# A minibinder for COMM domain-containing protein 4, change by change

The starting design is a 92-residue, four-helix minibinder that sits against COMM domain-containing protein 4 from Reduviidae, or possibly one domain of that protein. All structures and binding effects here are computed, and would take experiments to confirm.

Target sequence: MKFRFCGGGDCPDWLLMQINTLSALSVEHFQELCEAVAQSILGTDLDYARMREIAKEASLDISEMKACLSGLNYTLKSGTRYGVAADELGAELQQLGLKSRHAARLTAVYSERRDALTAAAAGNLLRLAQPIKMNVSSTNTGVSMDFEVKDYSDQIKQTKFNMTKEQALLLLADLKTVQGKMKILTPE

Starting binder: SRSFNIFRAAFLKIVKLIDEGKGTAAALDDVVDQAMVVNPDDEQLQDMLQLLQIAVNLPAADASEDPKDDDKDYLRRYSKIVDLVEKAANNA

Computed backbone of the complex, before any changes:
């Protein structure tokens, strides 16, 4: 089954798994999550203390709440990216099993913030994370990669991981393949 | 390792999307999000996927054909990562 908000493709299985949990929330809690996620996309940090309160009130553990937030994040971002009208987004979510009152609240949030979400998507889509500093070095066990990145909310994060030499050579071959394709596709 | 293989599979999906002319920023971001969601407790994989997020921030076919930022700058940044990995791998 094809959905416009999925870019004309099938709904991801992990998103489909979240629809029943989202529908089980009260309409008021669901609307609050939709608003919080929309604001997060626009640069306002999520209030995790409040999200924990809602999870407790709804009898969800933290992993279930994170999955719900991730599902709403995908839905709002993808609907915006593919230019899906609010009524179409609501209809597609109901086809996936979201209750009609929940779909109405999501589409209200989406409609109200559509211009801001579109502007954020156009201006910042390719810059979800900006590397400030990159260090790639040899170690006794292989290769270490160490990044400082600034996310779109201006928080600085340290990302570090290690590879064996064999893994680094496999990654290098893949990186060179992508580099070659990008040079062909990049206009002069 | 299993984490590296999952990361590499995500990377190869991105290559396939680019080859098919479907390498929009949204489609590439979806590949990374999917891998993160299905592996929430694998900290090494989460760190590896942040590298992939840097790669998906490189120029793609759709979001802005003429962004304010220089497309050469994105390719230059990616090429620097390639050079750093190559140097480190050869010295390991």

Residues belong to the binder unless marked as the target's. Helix 1 lays Phe4, Phe7 and Phe11 along the target helix that includes Leu170, Leu171 and Val178. Helix 2 reaches target Trp14, Tyr74 and Arg81. Helix 3 sets Asp47, Met48 and Leu51 against the strands around target Phe161. Helix 4 spans strand and helix, with Tyr78, Val82 and Val85 gathered around target Leu175. This design is the current lead until a variant outranks it.

## Trial 1: Glu82 and Leu86

Do glutamate in place of Val82 and leucine in place of Glu86 leave binding better or worse?

Prediction: Worse, so the starting design stays. Val82 rests against target Leu175, Lys176 and Gln179, while Glu86 forms a salt bridge with target Lys176. The variant cannot be placed reliably, so its contacts are unknown. Putting a charge in a packed site and removing an ion pair could both be costly.

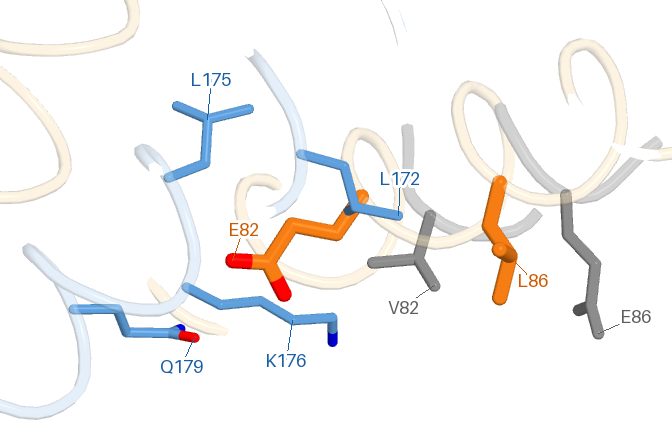
Positions 82 and 86, with old valine and glutamate in gray, new glutamate and leucine in orange, and target Leu172, Leu175, Lys176 and Gln179 in blue. Only one of the repeated predictions is pictured each time, with dashes for its possible hydrogen bonds; the description keeps to bonds found in a majority of the models.

## Trial 2: Tyr69

With tyrosine in place of Asp69, does the binder become less sticky toward the target?

Prediction: No, it becomes stickier, and Tyr69 is carried forward. Neither side chain at this loop position keeps a steady hold on the target. Elsewhere, Asp47 gains a hydrogen bond to the backbone of target Lys160, and binder Tyr74 meets target Leu128. The benefit seems indirect, since no local contact explains it.

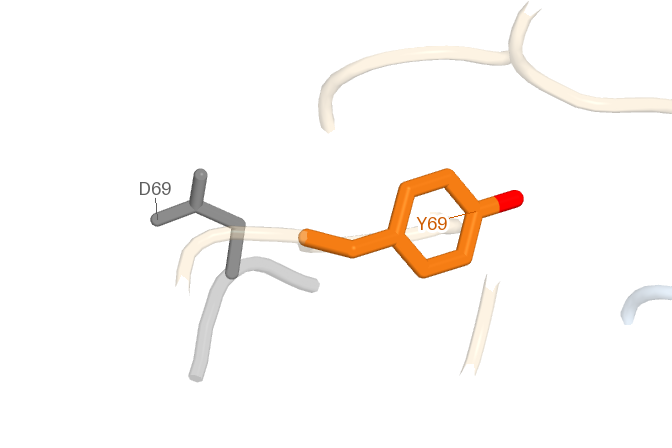
Tyrosine in place of Asp69, with the old binder laid over the new pose and no target residue near enough to draw.

## Trial 3: Tyr1 and Phe62

Gain, loss or no change from tyrosine in place of Ser1 and phenylalanine in place of Asp62?

Prediction: Essentially no change, and neither is kept. Both residues at position 1 only graze target Gln167, and position 62 has no lasting contact before or after. The new rings appear to find little to lie against.

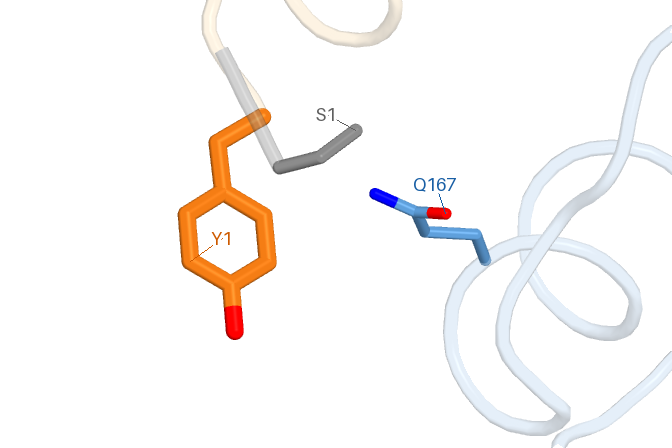
Tyrosine in place of Ser1, beside target Gln167.

## Trial 4: Ser4 and Leu68

What is the binding outcome of serine in place of Phe4 and leucine in place of Lys68?

Prediction: A large reduction, so the current lead stands. Phe4 lies against target Gln167 and Leu170, whereas serine only brushes the latter. Loop position 68 loses a faint touch on target Leu128, and the binder shifts. Losing the ring's nonpolar surface is the likelier cause, though the two changes are not separated.

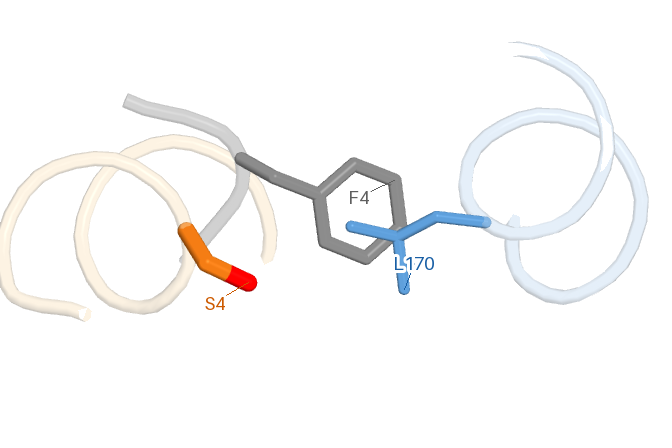
Serine in place of Phe4 near target Leu170, with the old binder overlaid on the new pose.

## Trial 5: Met80 and Glu91

If only improved binding earns a place, does methionine in place of Lys80 with glutamate in place of Asn91 qualify?

Prediction: It doesn't; binding is about flat. On helix 4, Met80 gives up the lysine's contact with target Met134, while position 91 still just skims target Ser138. The binder moves and trades contacts along helix 2, perhaps balancing gains against losses.

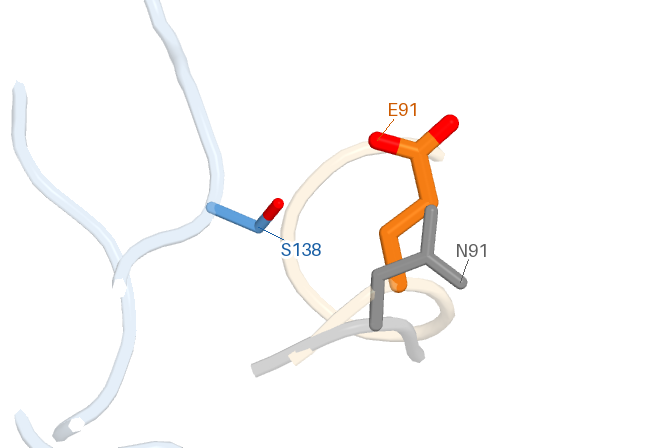
Glutamate in place of Asn91 near target Ser138, with the old binder overlaid on the new pose.

## Trial 6: Phe40

Does phenylalanine in place of Pro40 leave binding better or worse than in the current lead?

Prediction: Neither; binding looks about equal, and proline stays. This loop position swaps target Tyr48 for target Ser63 as the pose moves. Gln44 and Asp47 lose hydrogen bonds to the target's backbone, which may offset anything the ring adds.

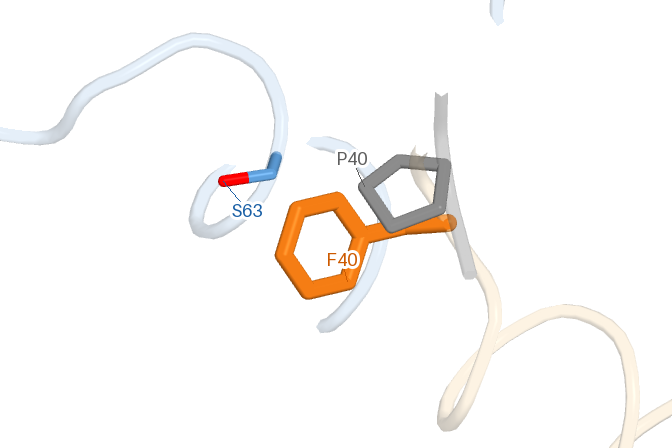
Phenylalanine in place of Pro40 near target Ser63, with the old binder overlaid on the new pose.

## Trial 7: Ala37 and Arg53

With alanine in place of Val37 and arginine in place of Gln53, does the binder lose stickiness?

Prediction: No, it gets stickier, and both changes join the current lead. Val37 contacts target Leu69 and Asn73; Ala37 instead meets target Trp14 and hydrogen-bonds through its backbone to target Ser70. Arg53 leans on target Leu126, despite the like charge of target Lys77 nearby. Asp30 also gains hydrogen bonds to target Tyr74 and Tyr82. A smaller residue may let helix 2 settle better, but either change could be responsible.

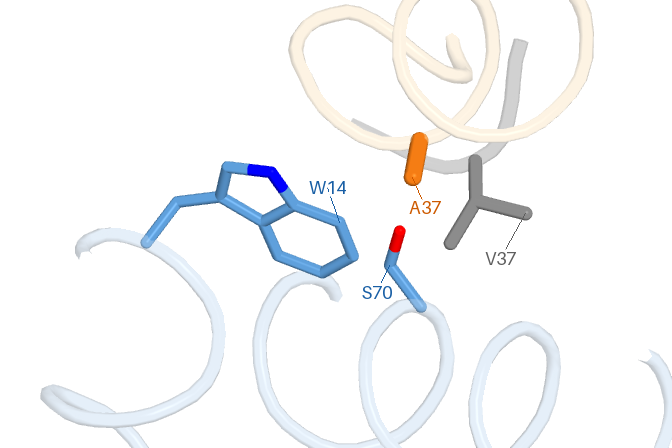
Alanine in place of Val37 near target Trp14 and Ser70, with the old binder overlaid on the new pose.

## Trial 8: Asp91 and Leu92

Do aspartate in place of Asn91 and leucine in place of Ala92 bring a gain, a loss or no change?

Prediction: No real change, so the current lead remains. Position 91 stays marginal. Leu92 adds contact with target Ser138, but the backbone hydrogen bonds from position 92 to target Lys165 and from Ala88 to target Ser138 disappear, plausibly an even trade.

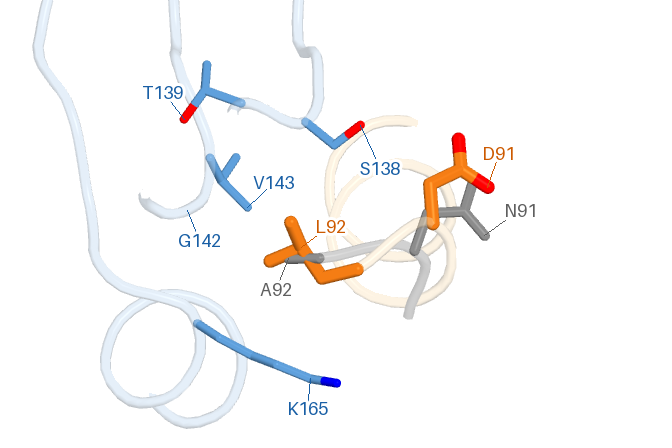
Leucine in place of Ala92 and aspartate in place of Asn91, with target Ser138, Thr139, Gly142, Val143 and Lys165.

## Trial 9: Ile47 and Lys92

What happens to binding with isoleucine in place of Asp47 and lysine in place of Ala92?

Prediction: It falls, and both changes are dropped. Asp47 hydrogen-bonds to the backbone of target Lys160, which isoleucine's side chain cannot do. In a shifted pose, Ile47 lies among target Ala129, Pro131, Phe147 and Val149. Position 92 lets go of target Gly142 and Lys165, possibly through repulsion between lysines. The new nonpolar contacts apparently fail to compensate.

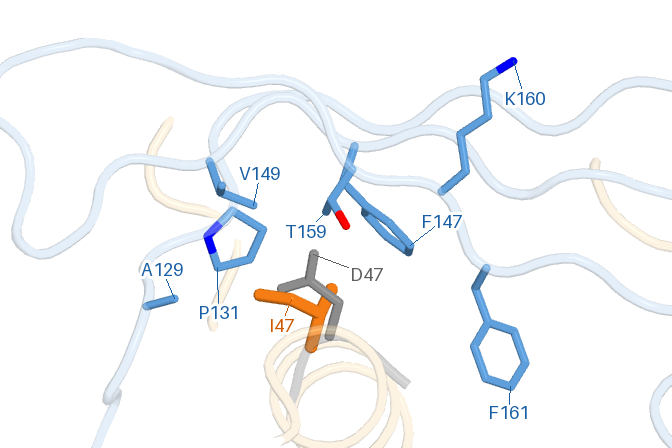
Isoleucine in place of Asp47, with target residues including Pro131, Phe147, Val149 and Lys160.

## Trial 10: Asn58 and Tyr59

In which direction do asparagine in place of Leu58 and tyrosine in place of Pro59 push binding?

Prediction: Downward, so the current lead holds. Both original helix 3 residues touch target Met182. Tyr59 keeps that contact, but Asn58 does not. A polar amide is probably a poorer partner for methionine than leucine is, although this pair cannot settle the blame.

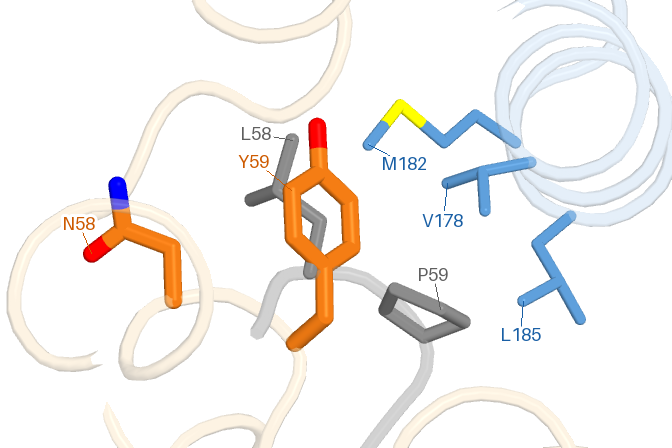
Tyrosine in place of Pro59 and asparagine in place of Leu58, with target Val178, Met182 and Leu185.

## Trial 11: Glu50

With a budget only for variants that improve binding, does glutamate in place of Gln50 qualify?

Prediction: It doesn't; binding stays about level, and Gln50 remains. The similarly sized glutamate makes fuller contact with target Thr159, but its charge gains no salt bridge on this strand.

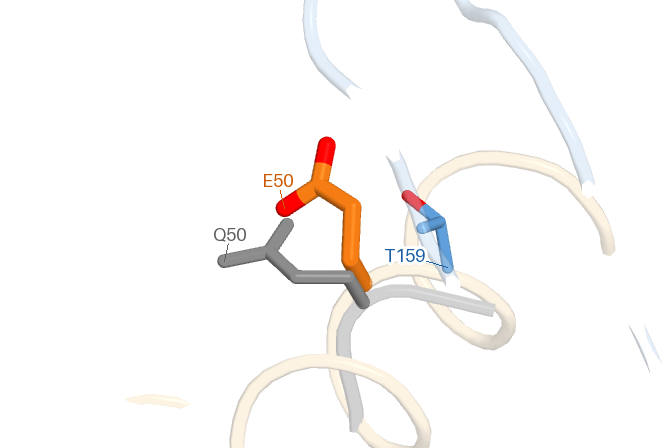
Glutamate in place of Gln50, beside target Thr159.

## Trial 12: Trp11 and Leu47

Which way does binding move with tryptophan in place of Phe11 and leucine in place of Asp47?

Prediction: Sharply downward, and neither is kept. Phe11 fits against target Leu171, Asp174, Leu175 and Val178; tryptophan loses both leucines. Leu47 retains target Thr159 but loses the hydrogen bond to target Lys160, and the binder is displaced. An oversized ring and a missing polar anchor may both contribute.

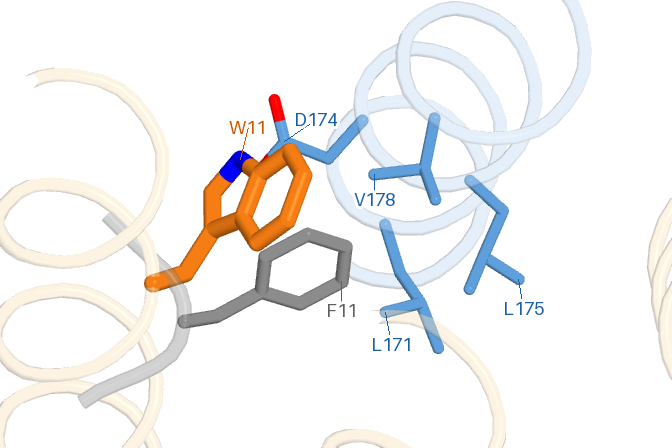
Tryptophan in place of Phe11, with target Leu171, Asp174, Leu175 and Val178.

## Trial 13: Pro30 and Leu78

Is binding better or worse with proline in place of Asp30 and leucine in place of Tyr78?

Prediction: Far worse, leaving the current lead unchanged. Asp30 hydrogen-bonds to target Tyr74 and Tyr82 and pairs with target Arg81. Proline does none of this and may distort helix 2. Leu78 still touches target Val178 and Gln179, but loses target Met182 and the tyrosine's hydrogen bond to the backbone of target Leu175. Either set of losses could explain the drop.

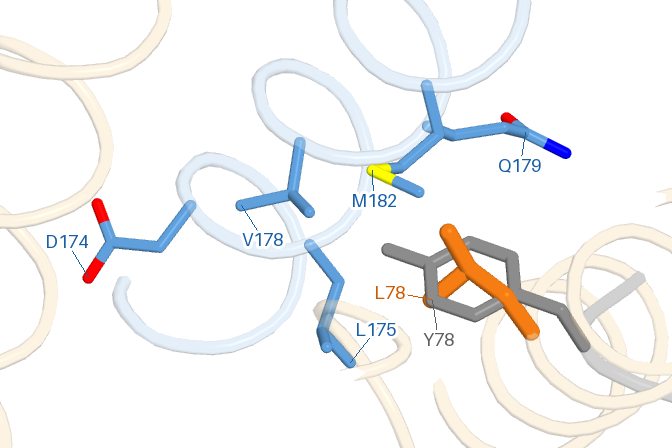
Leucine in place of Tyr78, with target Asp174, Leu175, Val178, Gln179 and Met182.

## Trial 14: Ile15 and Tyr59

Do isoleucine in place of Val15 and tyrosine in place of Pro59 make the binder less sticky?

Prediction: No, it becomes much stickier, and this variant is now the current lead. Val15 hardly reaches the target, whereas the longer Ile15 rests on target Asp174 and Thr177. Tyr59 extends proline's contact with target Met182 to target Val178 and Leu185. Fuller coverage of this target helix is a plausible reason. Tyr59 also appears in the losing pair of trial 10, so its company evidently matters.

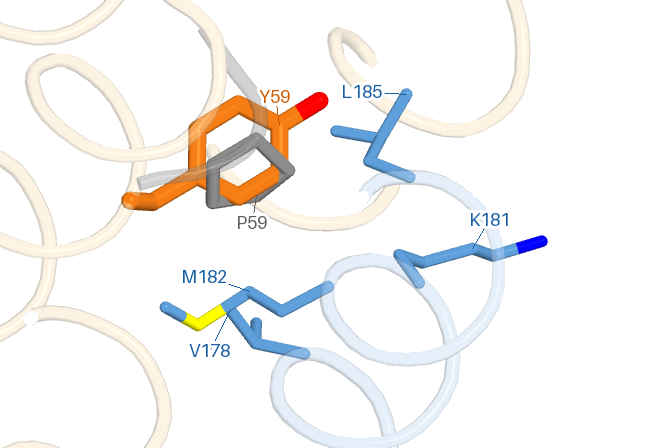
Tyrosine in place of Pro59 near target Val178, Lys181, Met182 and Leu185, with the old binder overlaid on the new pose.

## Trial 15: Phe86

Gain, loss or no change from phenylalanine in place of Glu86?

Prediction: A loss, so glutamate stays. The ring still lies against target Leu172, but the salt bridge to target Lys176 is gone. This single change suggests that the charge matters here, consistent with trial 1, where leucine occupies the position.

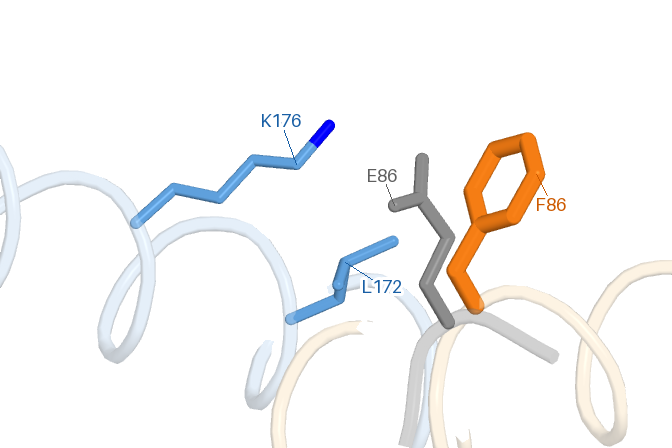
Phenylalanine in place of Glu86, with target Leu172 and Lys176.

## Trial 16: Gly47 and Glu50

What is the binding outcome of glycine in place of Asp47 and glutamate in place of Gln50?

Prediction: A reduction, and both are set aside. Gly47 loses the hydrogen bond to target Lys160 and scarcely reaches target Thr159 and Phe161. Glu50 slips off target Phe147. Because Glu50 alone is about neutral on an earlier lead, suspicion falls on glycine, which also tends to loosen helices.

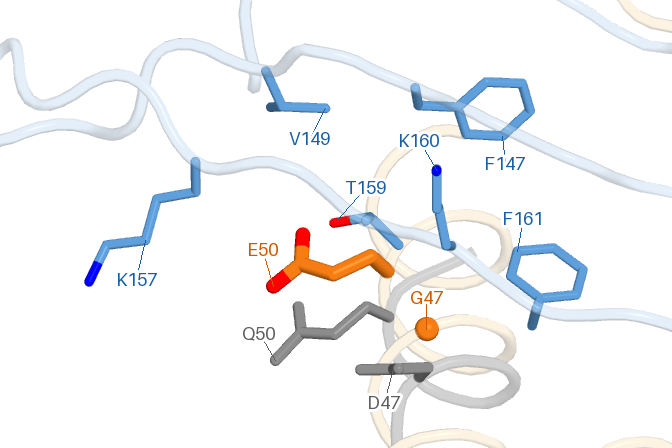
Glycine in place of Asp47 and glutamate in place of Gln50, with target residues including Phe147, Thr159, Lys160 and Phe161.

## Trial 17: Val18 and Glu62

If a variant must improve binding to be kept, does valine in place of Ile18 with glutamate in place of Asp62 qualify?

Prediction: It doesn't; binding drops steeply. Ile18 presses on target Val178 and Lys181, while the shorter valine only grazes the lysine. In the current lead, Asp62 touches target Met182 and hydrogen-bonds to target Thr186; Glu62 holds neither. Both changes preserve chemical character, so side-chain length probably matters at one or both sites.

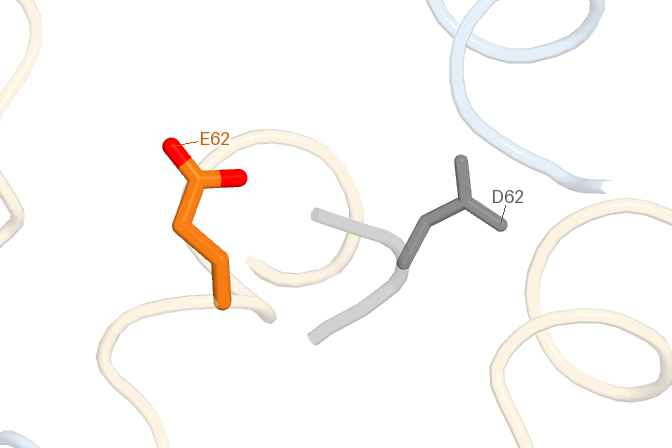
Glutamate in place of Asp62, with the old binder overlaid on the new pose and no target residue near enough to draw.

## The top-ranked design

The variant from trial 14 ranks highest, with a confidently modelled interface and far better predicted binding than the start. It carries Ile15, Ala37, Arg53, Tyr59 and Tyr69.

Final binder: SRSFNIFRAAFLKIIKLIDEGKGTAAALDDVVDQAMAVNPDDEQLQDMLQLLRIAVNLYAADASEDPKYDDKDYLRRYSKIVDLVEKAANNA

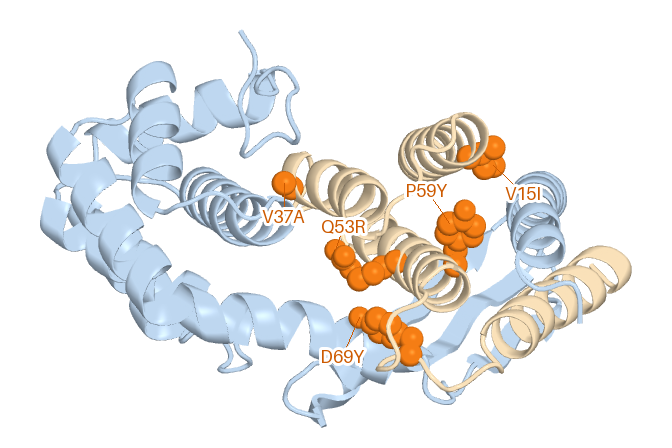
The whole final complex, with the target pale blue, the binder pale orange and side chains that differ from the start as orange spheres.

## What this target wants from a binder

Along the target helix from Gln167 to Leu185, the predictions favor well-fitted nonpolar and aromatic side chains: Phe4, Phe11, Ile15, Ile18, Tyr59, Tyr78 and Val82. Leu51 and Val85 supply nonpolar contact with the target's strands, though neither is varied. Small Ala37 with Arg53 is also favored, as is tyrosine at loop position 69.

They also favor acidic residues with specific partners: Asp30 at target Tyr74, Arg81 and Tyr82, Asp47 at the backbone of target Lys160, Glu86 at target Lys176, and possibly Asp62 at target Thr186. Among these, only Glu86 is tested alone.

The predictions argue against trading Asp30, Asp47 or Glu86 for nonpolar residues, putting polar groups at positions 4, 58 or 82, enlarging Phe11 or shortening Ile18, although most of that evidence comes from paired changes. Extra bulk at either end of the chain brings no predicted gain.